A lone tryptophan stands out among the aliphatic and polar side chains of a mostly helical site on the target, a DUF3703 domain-containing protein from Sphingomonadaceae. The binder is a nanobody, numbered sequentially along its chain and not by an antibody scheme.

Target: MITSTAKPLTRTIVAPLLRDQYRLFRESSRTGDEAAAWRALEWEHILSQPYMGAHLASHWHMFRYAIELGDSREAAGQVVRFLLVPLGSLTGRLPAGNNGRARVSAFDPMPMPEGLAVLIEAARSAAERDA

Starting nanobody: QVQLVESGGGLVRTGGSLRLSCAASGSIFLDGIVKWYRQAPGLQREWIATIIGYDYVVYASSVEGRFTGSRENEETVYLYLNNLEPEDTAVYYCEVLDYVNGKKYWGQGTQVTVSS

Co-folded model of the target and the binder:
Amino acid sequence: MITSTAKPLTRTIVAPLLRDQYRLFRESSRTGDEAAAWRALEWEHILSQPYMGAHLASHWHMFRYAIELGDSREAAGQVVRFLLVPLGSLTGRLPAGNNGRARVSAFDPMPMPEGLAVLIEAARSAAERDA
Amino acid sequence: QVQLVESGGGLVRTGGSLRLSCAASGSIFLDGIVKWYRQAPGLQREWIATIIGYDYVVYASSVEGRFTGSRENEETVYLYLNNLEPEDTAVYYCEVLDYVNGKKYWGQGTQVTVSS
Repeated sequence: MITSTAKPLTRTIVAPLLRDQYRLFRESSRTGDEAAAWRALEWEHILSQPYMGAHLASHWHMFRYAIELGDSREAAGQVVRFLLVPLGSLTGRLPAGNNGRARVSAFDPMPMPEGLAVLIEAARSAAERDA
Repeated sequence: QVQLVESGGGLVRTGGSLRLSCAASGSIFLDGIVKWYRQAPGLQREWIATIIGYDYVVYASSVEGRFTGSRENEETVYLYLNNLEPEDTAVYYCEVLDYVNGKKYWGQGTQVTVSS
């Protein structure tokens, strides 16, 4: 007997969530709320990891923001992370919950943020109704 | 402080249409899961729609096919009410769950009255 599982997250399901996190980043950076801006970019990264194009864009967004803030260590780390994306995609090394920040190892899994888990479950439930 | 304002209600004949809006001061829809509810006099509040991002709207069976939810932008969400019936008469509320901080926000509601 095969147990029923929730419908997996596809690019179509994830795309509006990615857009929402990027919009939150833009609003938070515009108002000077650096903590909220980085949180939004980190959540964008977590959501983007299975999709090479979105994953690359996530690191590009972090790089741009690090430059804006004058954070040279973060900016340099984002260049490295950007270059590692194809390797992660080809090898399947996409650590769950990794926030994408330069000071975190590219290979370390991290706990899923509670609010992001809520958002993901809402999106999954909506996809099940549409199917 | 964030404030939620519903608008667009009014009096309409059976078979008519209205567009409700839910507008926020601030950016709560960027972090928001938006739900529409209604409450008719003497009845319990009824969930009618949930809007997630731009692409996903889930409806209660009582309104499916007649109501359409959509997001206009980061500050405004709409609920289109079509083929209205007297049973749709209620105060309509939007609720936003800010999934970052876990807070819920409600507006004051907007009255919809459907006459025969």

All structures and outcomes here are computed predictions about the interface, not measurements. Each variant mutates the working design, meaning the best nanobody so far, and is compared with it.

## Position 59

Binder Y59, in CDR2, has no lasting contact with the target. How would you characterise the predicted outcome of Y59→R?

Predicted binding is impaired, and the mutation is dropped. The variant cannot be placed reliably on the target, so contacts do not explain the loss.

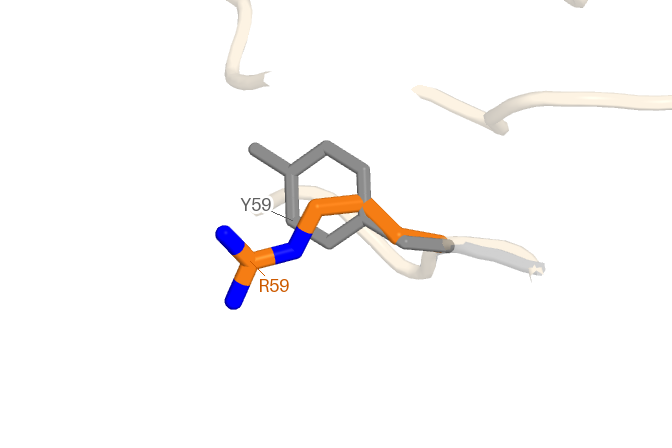
Y59→R overlaid on the earlier pose, with the old side chain gray and the new orange; target residues, blue elsewhere, are too distant to appear. Only one of the repeated predictions is pictured each time, with dashes for its possible hydrogen bonds; a bond that most other predictions lack is treated as absent in the text.

## Positions 57 and 99

Binder V57 makes no regular contact, while Y99 in CDR3 hydrogen-bonds to target Q21 and rests against W43 and L119. What happens to predicted affinity with V57→R and Y99→I?

Predicted affinity holds about steady, and neither is adopted. R57 stays uninvolved, while I99 meets target W43 and G115 without the hydrogen bond. New contacts from binder I33, T50 and I52 may compensate.

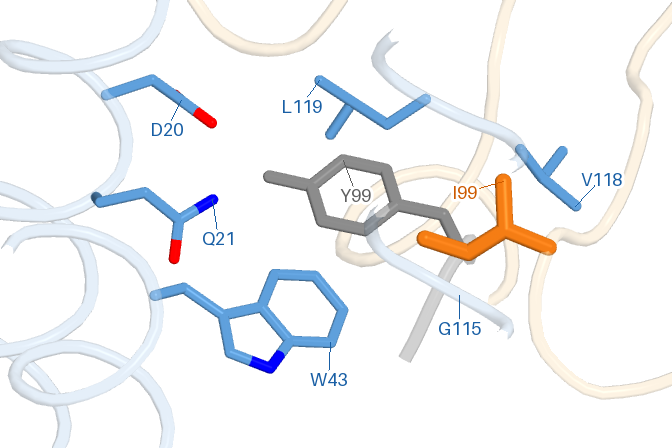
Y99→I beside target Q21, W43, G115 and L119.

## Position 97

Binder L97, in CDR3, only grazes target V118. Is L97→P expected to harm or help the complex?

It is predicted to harm it, so leucine stays. No dependable binding arrangement emerges. Proline restricts the backbone and lacks an amide hydrogen, which could distort the base of the loop.

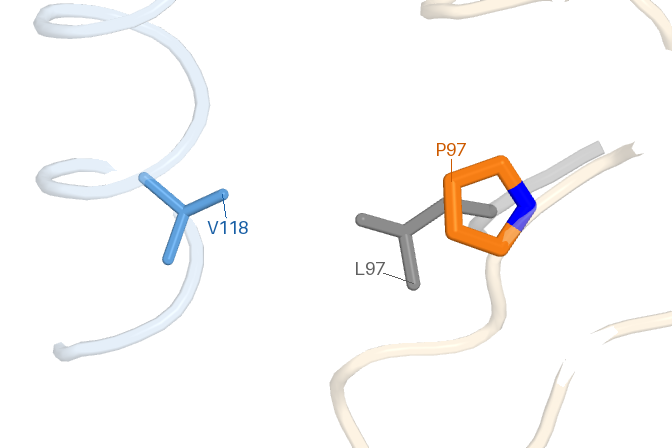
L97→P overlaid on the earlier pose, near target V118.

## Positions 33 and 100

Binder I33 in CDR1 lies against target L119, and V100 in CDR3 brushes target R39 and W43. How does modelled binding respond to I33→F with V100→E?

Modelled binding is impaired, and both are discarded. The nanobody's placement becomes uncertain. The ring may be too bulky or the charge poorly accommodated, but neither mutation is tested alone.

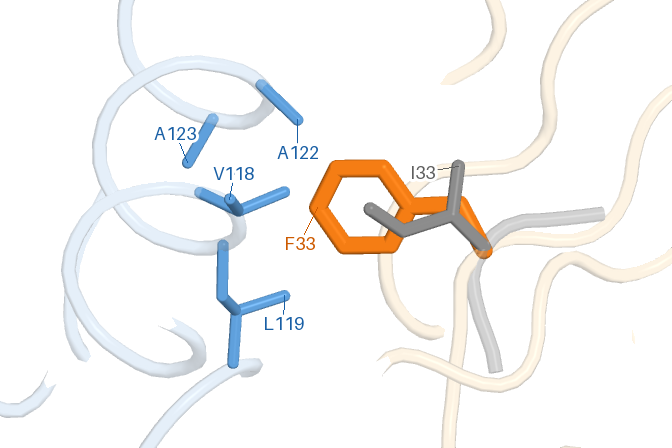
I33→F overlaid on the earlier pose, by target V118, L119, A122 and A123.

## Position 99

Binder Y99 reaches target Q21, W43 and L119. What happens to computed affinity when Y99→W is introduced?

Computed affinity falls, so tyrosine remains. The variant has no convincing docked position. Tryptophan is larger and lacks the hydroxyl, suggesting that an aromatic ring alone is insufficient here.

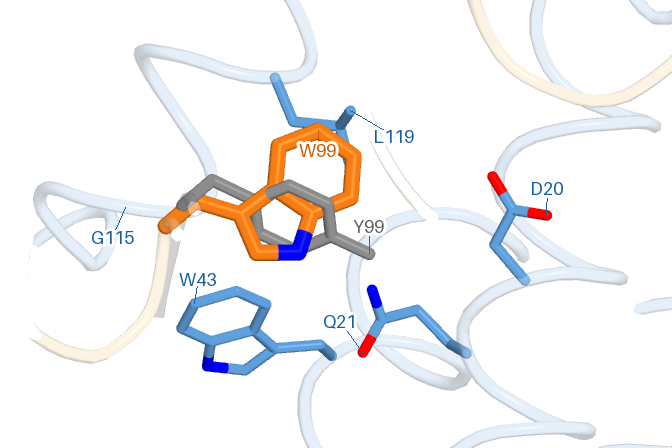
Y99→W overlaid on the earlier pose, among target Q21, W43 and L119.

## Positions 54 and 56

In CDR2, binder Y54 leans on target R23, and Y56 covers target I13 and P16. Are Y54→F and Y56→L together predicted to be harmful or helpful?

They are very helpful in the prediction, and both enter the working design. F54 keeps the R23 contact, L56 sits against target P16 and A123, and binder D55 also gains contact with P16. Leucine may fit this nonpolar patch better, though the credit cannot be divided between the mutations.

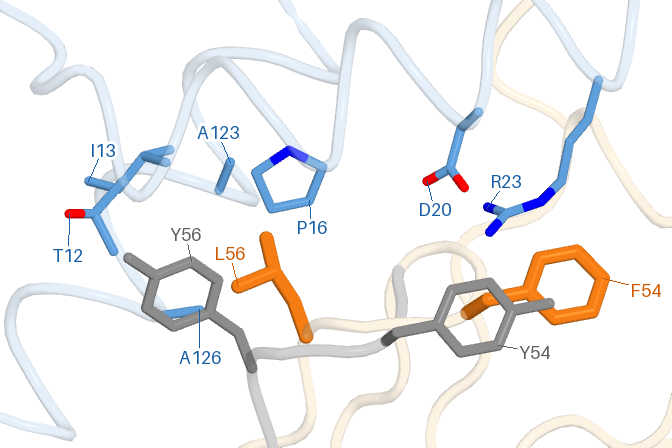
Y54→F and Y56→L with target I13, P16, R23 and A123.

## Position 54

Binder F54 now lies along target R23. How would you describe the predicted outcome of F54→W?

Predicted binding is essentially unchanged, and phenylalanine stays. W54 touches the same arginine, so either ring probably offers enough flat surface.

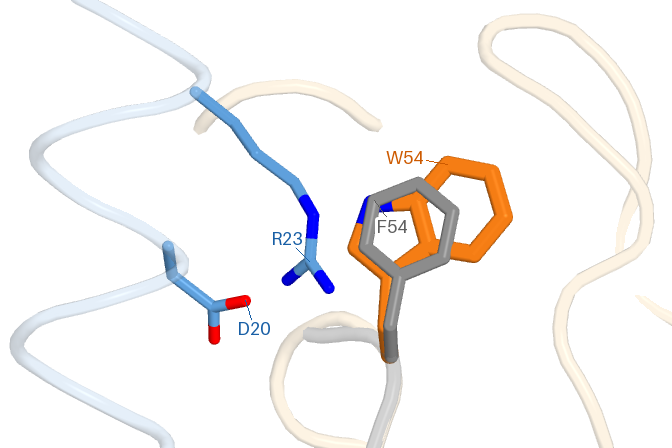
F54→W next to target D20 and R23.

## Position 31

Binder D31 in CDR1, initially salt-bridged to target R39, rests on target L24 in the working design. What does D31→Y do to predicted affinity?

Predicted affinity rises sharply, and Y31 joins the working design. It contacts L24 and hydrogen-bonds to R39, plausibly because tyrosine offers both a nonpolar ring and a polar tip. Binder T50, I52 and L56 gain contacts with target A126, L119 and I13 respectively, while binder L30 leaves target E27.

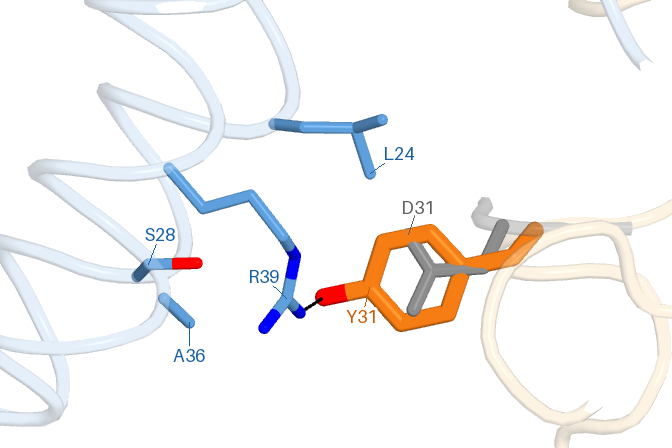
D31→Y among target L24, S28, A36 and R39.

## Position 99 in a new background

Binder Y99 hydrogen-bonds to target Q21 and now contacts W43, V118 and L119. Is Y99→I alone expected to harm or help?

It is predicted to be very harmful and is rejected. I99 touches target W43, G115 and L119 but loses the Q21 bond. Binder Y31 also loses its bond to target R39, and binder D55 approaches the like-charged target D20. Since this mutation was tolerated earlier alongside V57→R, its cost apparently depends on the surrounding sequence.

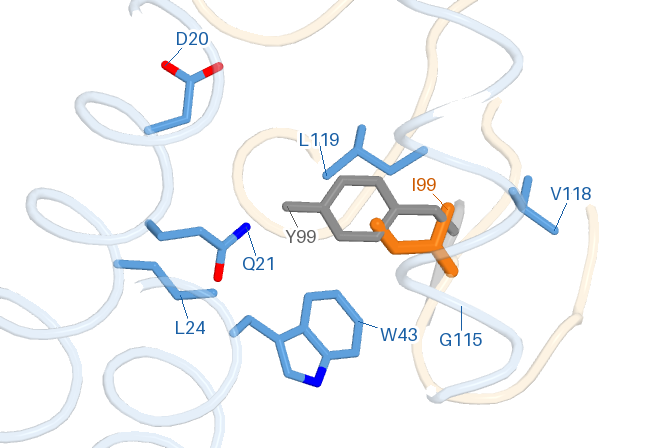
Y99→I with target Q21, W43, G115, V118 and L119.

## Serine at 54

Binder F54 presents its ring to target R23. How would you characterise modelled binding after F54→S?

Modelled binding is greatly impaired, so F54 remains. Serine merely skims target D20, and binder T50 and I52 lose their contacts with target A126 and L119. It is probably too small to cover the arginine as the aromatic residues do.

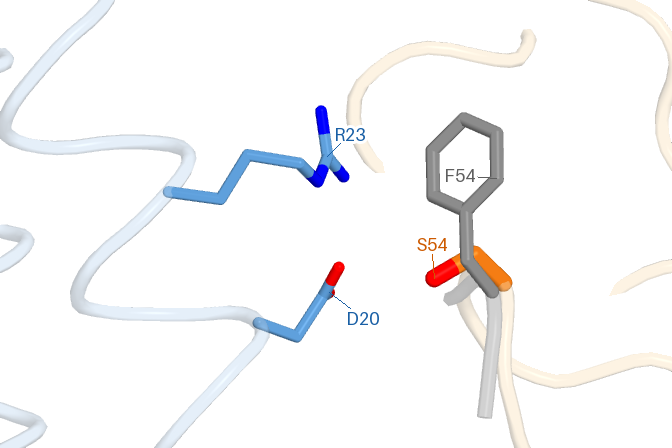
F54→S near target D20 and R23.

## Positions 30 and 52

Binder L30 in CDR1 touches target L24, and I52 in CDR2 nestles against target L119, A122 and A123. What happens to predicted affinity with L30→Y and I52→L?

Predicted affinity falls, and neither is kept. Y30 adds hydrogen bonds to target E27 and S28, but L52 loses L119, and binder T50 and L56 part from target A126 and P16. The lost packing may outweigh the new bonds, though neither mutation can be blamed individually.

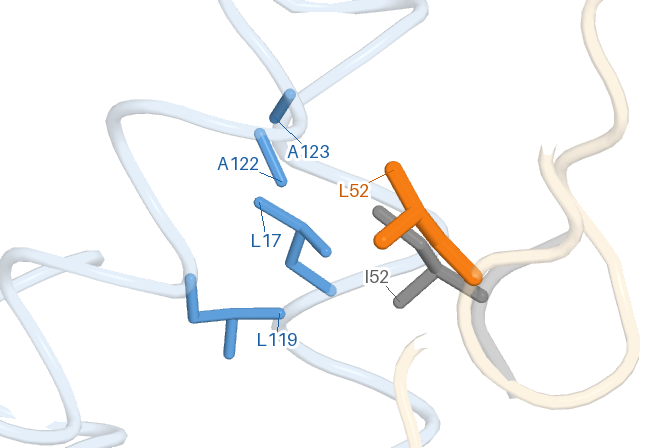
I52→L facing target L17, L119, A122 and A123.

## Positions 53 and 55

In CDR2, binder G53 just reaches target D20, while D55 contacts target P16 and forms a salt bridge with R19. Are G53→S and D55→Q expected to harm or help the complex?

The predicted harm is large, and both are dropped. S53 lightly touches P16 and D20, Q55 offers R19 only a hydrogen bond, and binder T50 and I52 lose some packing. Removing the charge is a plausible cause, but the serine could contribute.

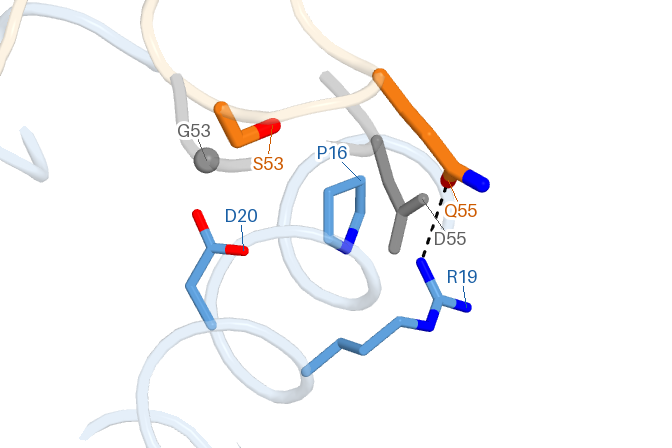
G53→S and D55→Q beside target P16, R19 and D20.

## Positions 52 and 100

Binder I52 sits on target L119, A122 and A123, and V100 now rests against target R39. What is the predicted binding outcome of I52→Y with V100→W?

Predicted binding is severely impaired, and the working design stands. No reliable complex emerges. Both side chains grow considerably, so crowding at either position is possible.

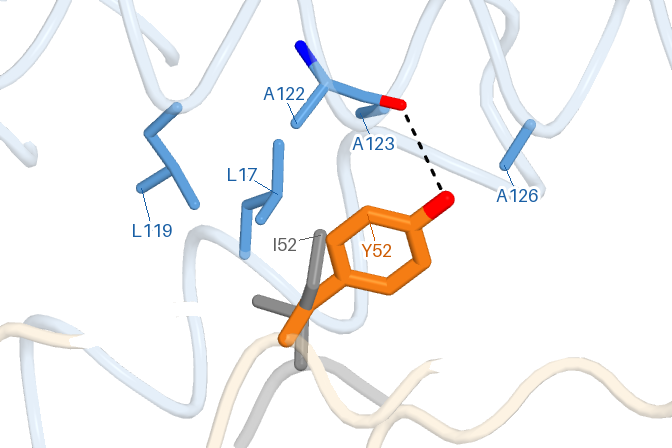
I52→Y with target L17, L119, A122, A123 and A126.

## Methionine at 99

Binder Y99 still links target Q21 with W43, V118 and L119. How does computed affinity respond to Y99→M?

Computed affinity falls steeply, and tyrosine is retained. The variant's orientation is too uncertain to assign contacts. Flexible methionine presumably replaces neither the ring's shape nor its hydroxyl.

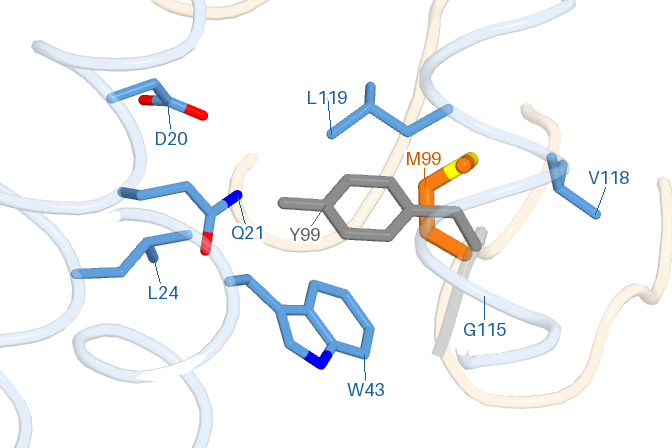
Y99→M overlaid on the earlier pose, near target Q21, W43, V118 and L119.

## Position 34

Binder V34, in CDR1, has no consistent target partner. Is V34→I predicted to be harmful or helpful?

Neither: the prediction is roughly neutral, and valine stays. I34 also remains out of contact, which likely explains why this conservative change matters little.

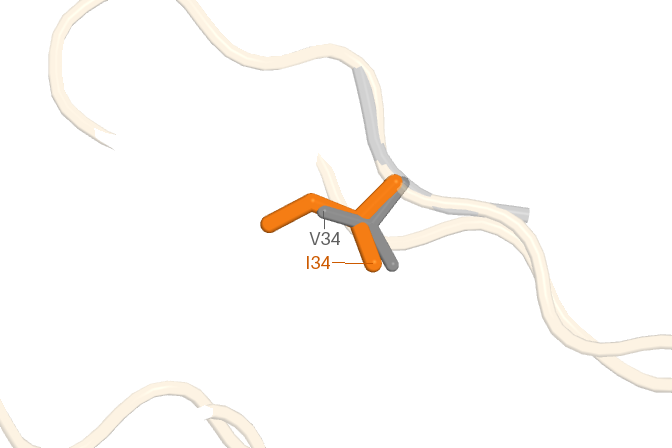
V34→I, with no target residue near enough to show.

## Positions 34 and 57

Neither binder V34 nor V57 persistently engages the target. How would you characterise predicted binding with V34→I and V57→I?

Predicted binding is about the same, and neither is carried forward. The isoleucines form no lasting contacts either, so their extra bulk seems to add nothing to the interface.

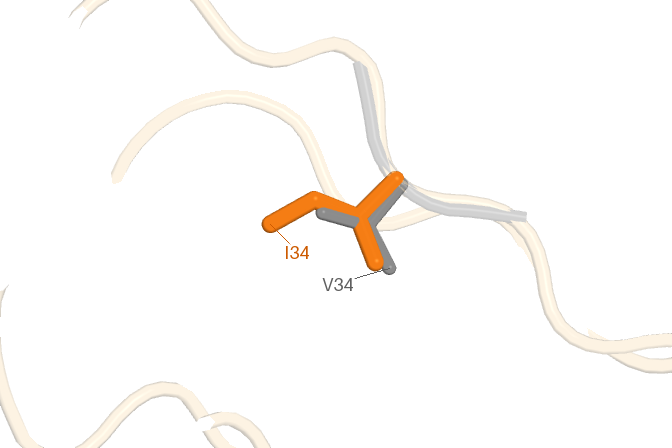
V34→I in the double variant, with no target residue in range.

## Position 55

Binder D55 lies against target P16 and pairs its charge with R19. What happens to predicted affinity when D55→N is introduced?

Predicted affinity drops sharply, so aspartate stays. N55 still touches both residues, and both it and the backbone of binder F54 gain hydrogen bonds to target D20, but the salt bridge is gone. Because the size hardly changes, this points to the negative charge as the important feature.

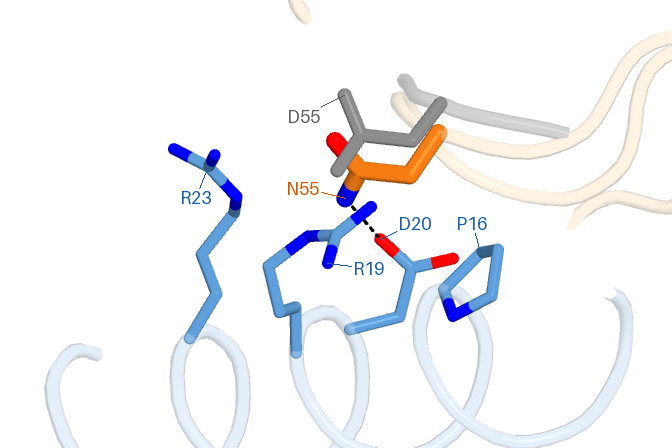
D55→N among target P16, R19, D20 and R23.

## The final design and its target

The best design carries D31→Y, Y54→F and Y56→L, and is predicted to bind far better than the starting nanobody.

Final nanobody: QVQLVESGGGLVRTGGSLRLSCAASGSIFLYGIVKWYRQAPGLQREWIATIIGFDLVVYASSVEGRFTGSRENEETVYLYLNNLEPEDTAVYYCEVLDYVNGKKYWGQGTQVTVSS

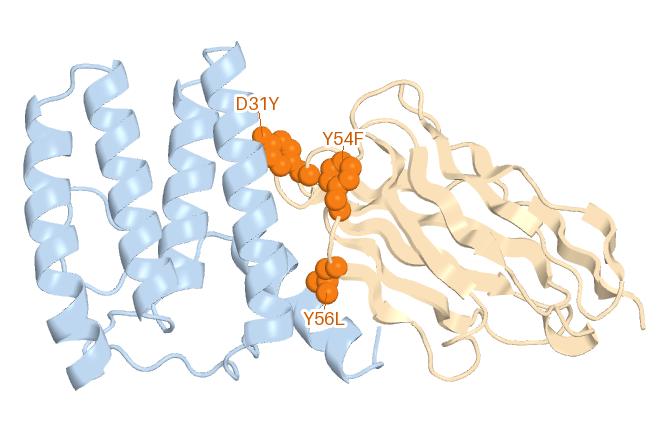
The whole final complex, with the target pale blue, the binder pale orange and the side chains changed from the start as orange spheres.

The predictions favor a nonpolar core, with binder I33, I52 and L56 covering target I13, P16, L17, V118, L119, A122 and A123. Around it, they favor tyrosines that combine packing with hydrogen bonding: binder Y31 at target L24 and R39, and binder Y99 at target W43 and Q21. They also favor an aromatic ring at binder position 54 against target R23, and aspartate at 55 opposite target R19.

They argue against neutralising binder D55, shrinking F54 to serine, replacing Y99, or introducing proline at 97 or arginine at 59. Larger rings at 33 and 52 also look unfavorable, although that evidence comes only from paired mutations. Extra hydrogen bonds do not rescue the variants that give up core packing or the salt bridge.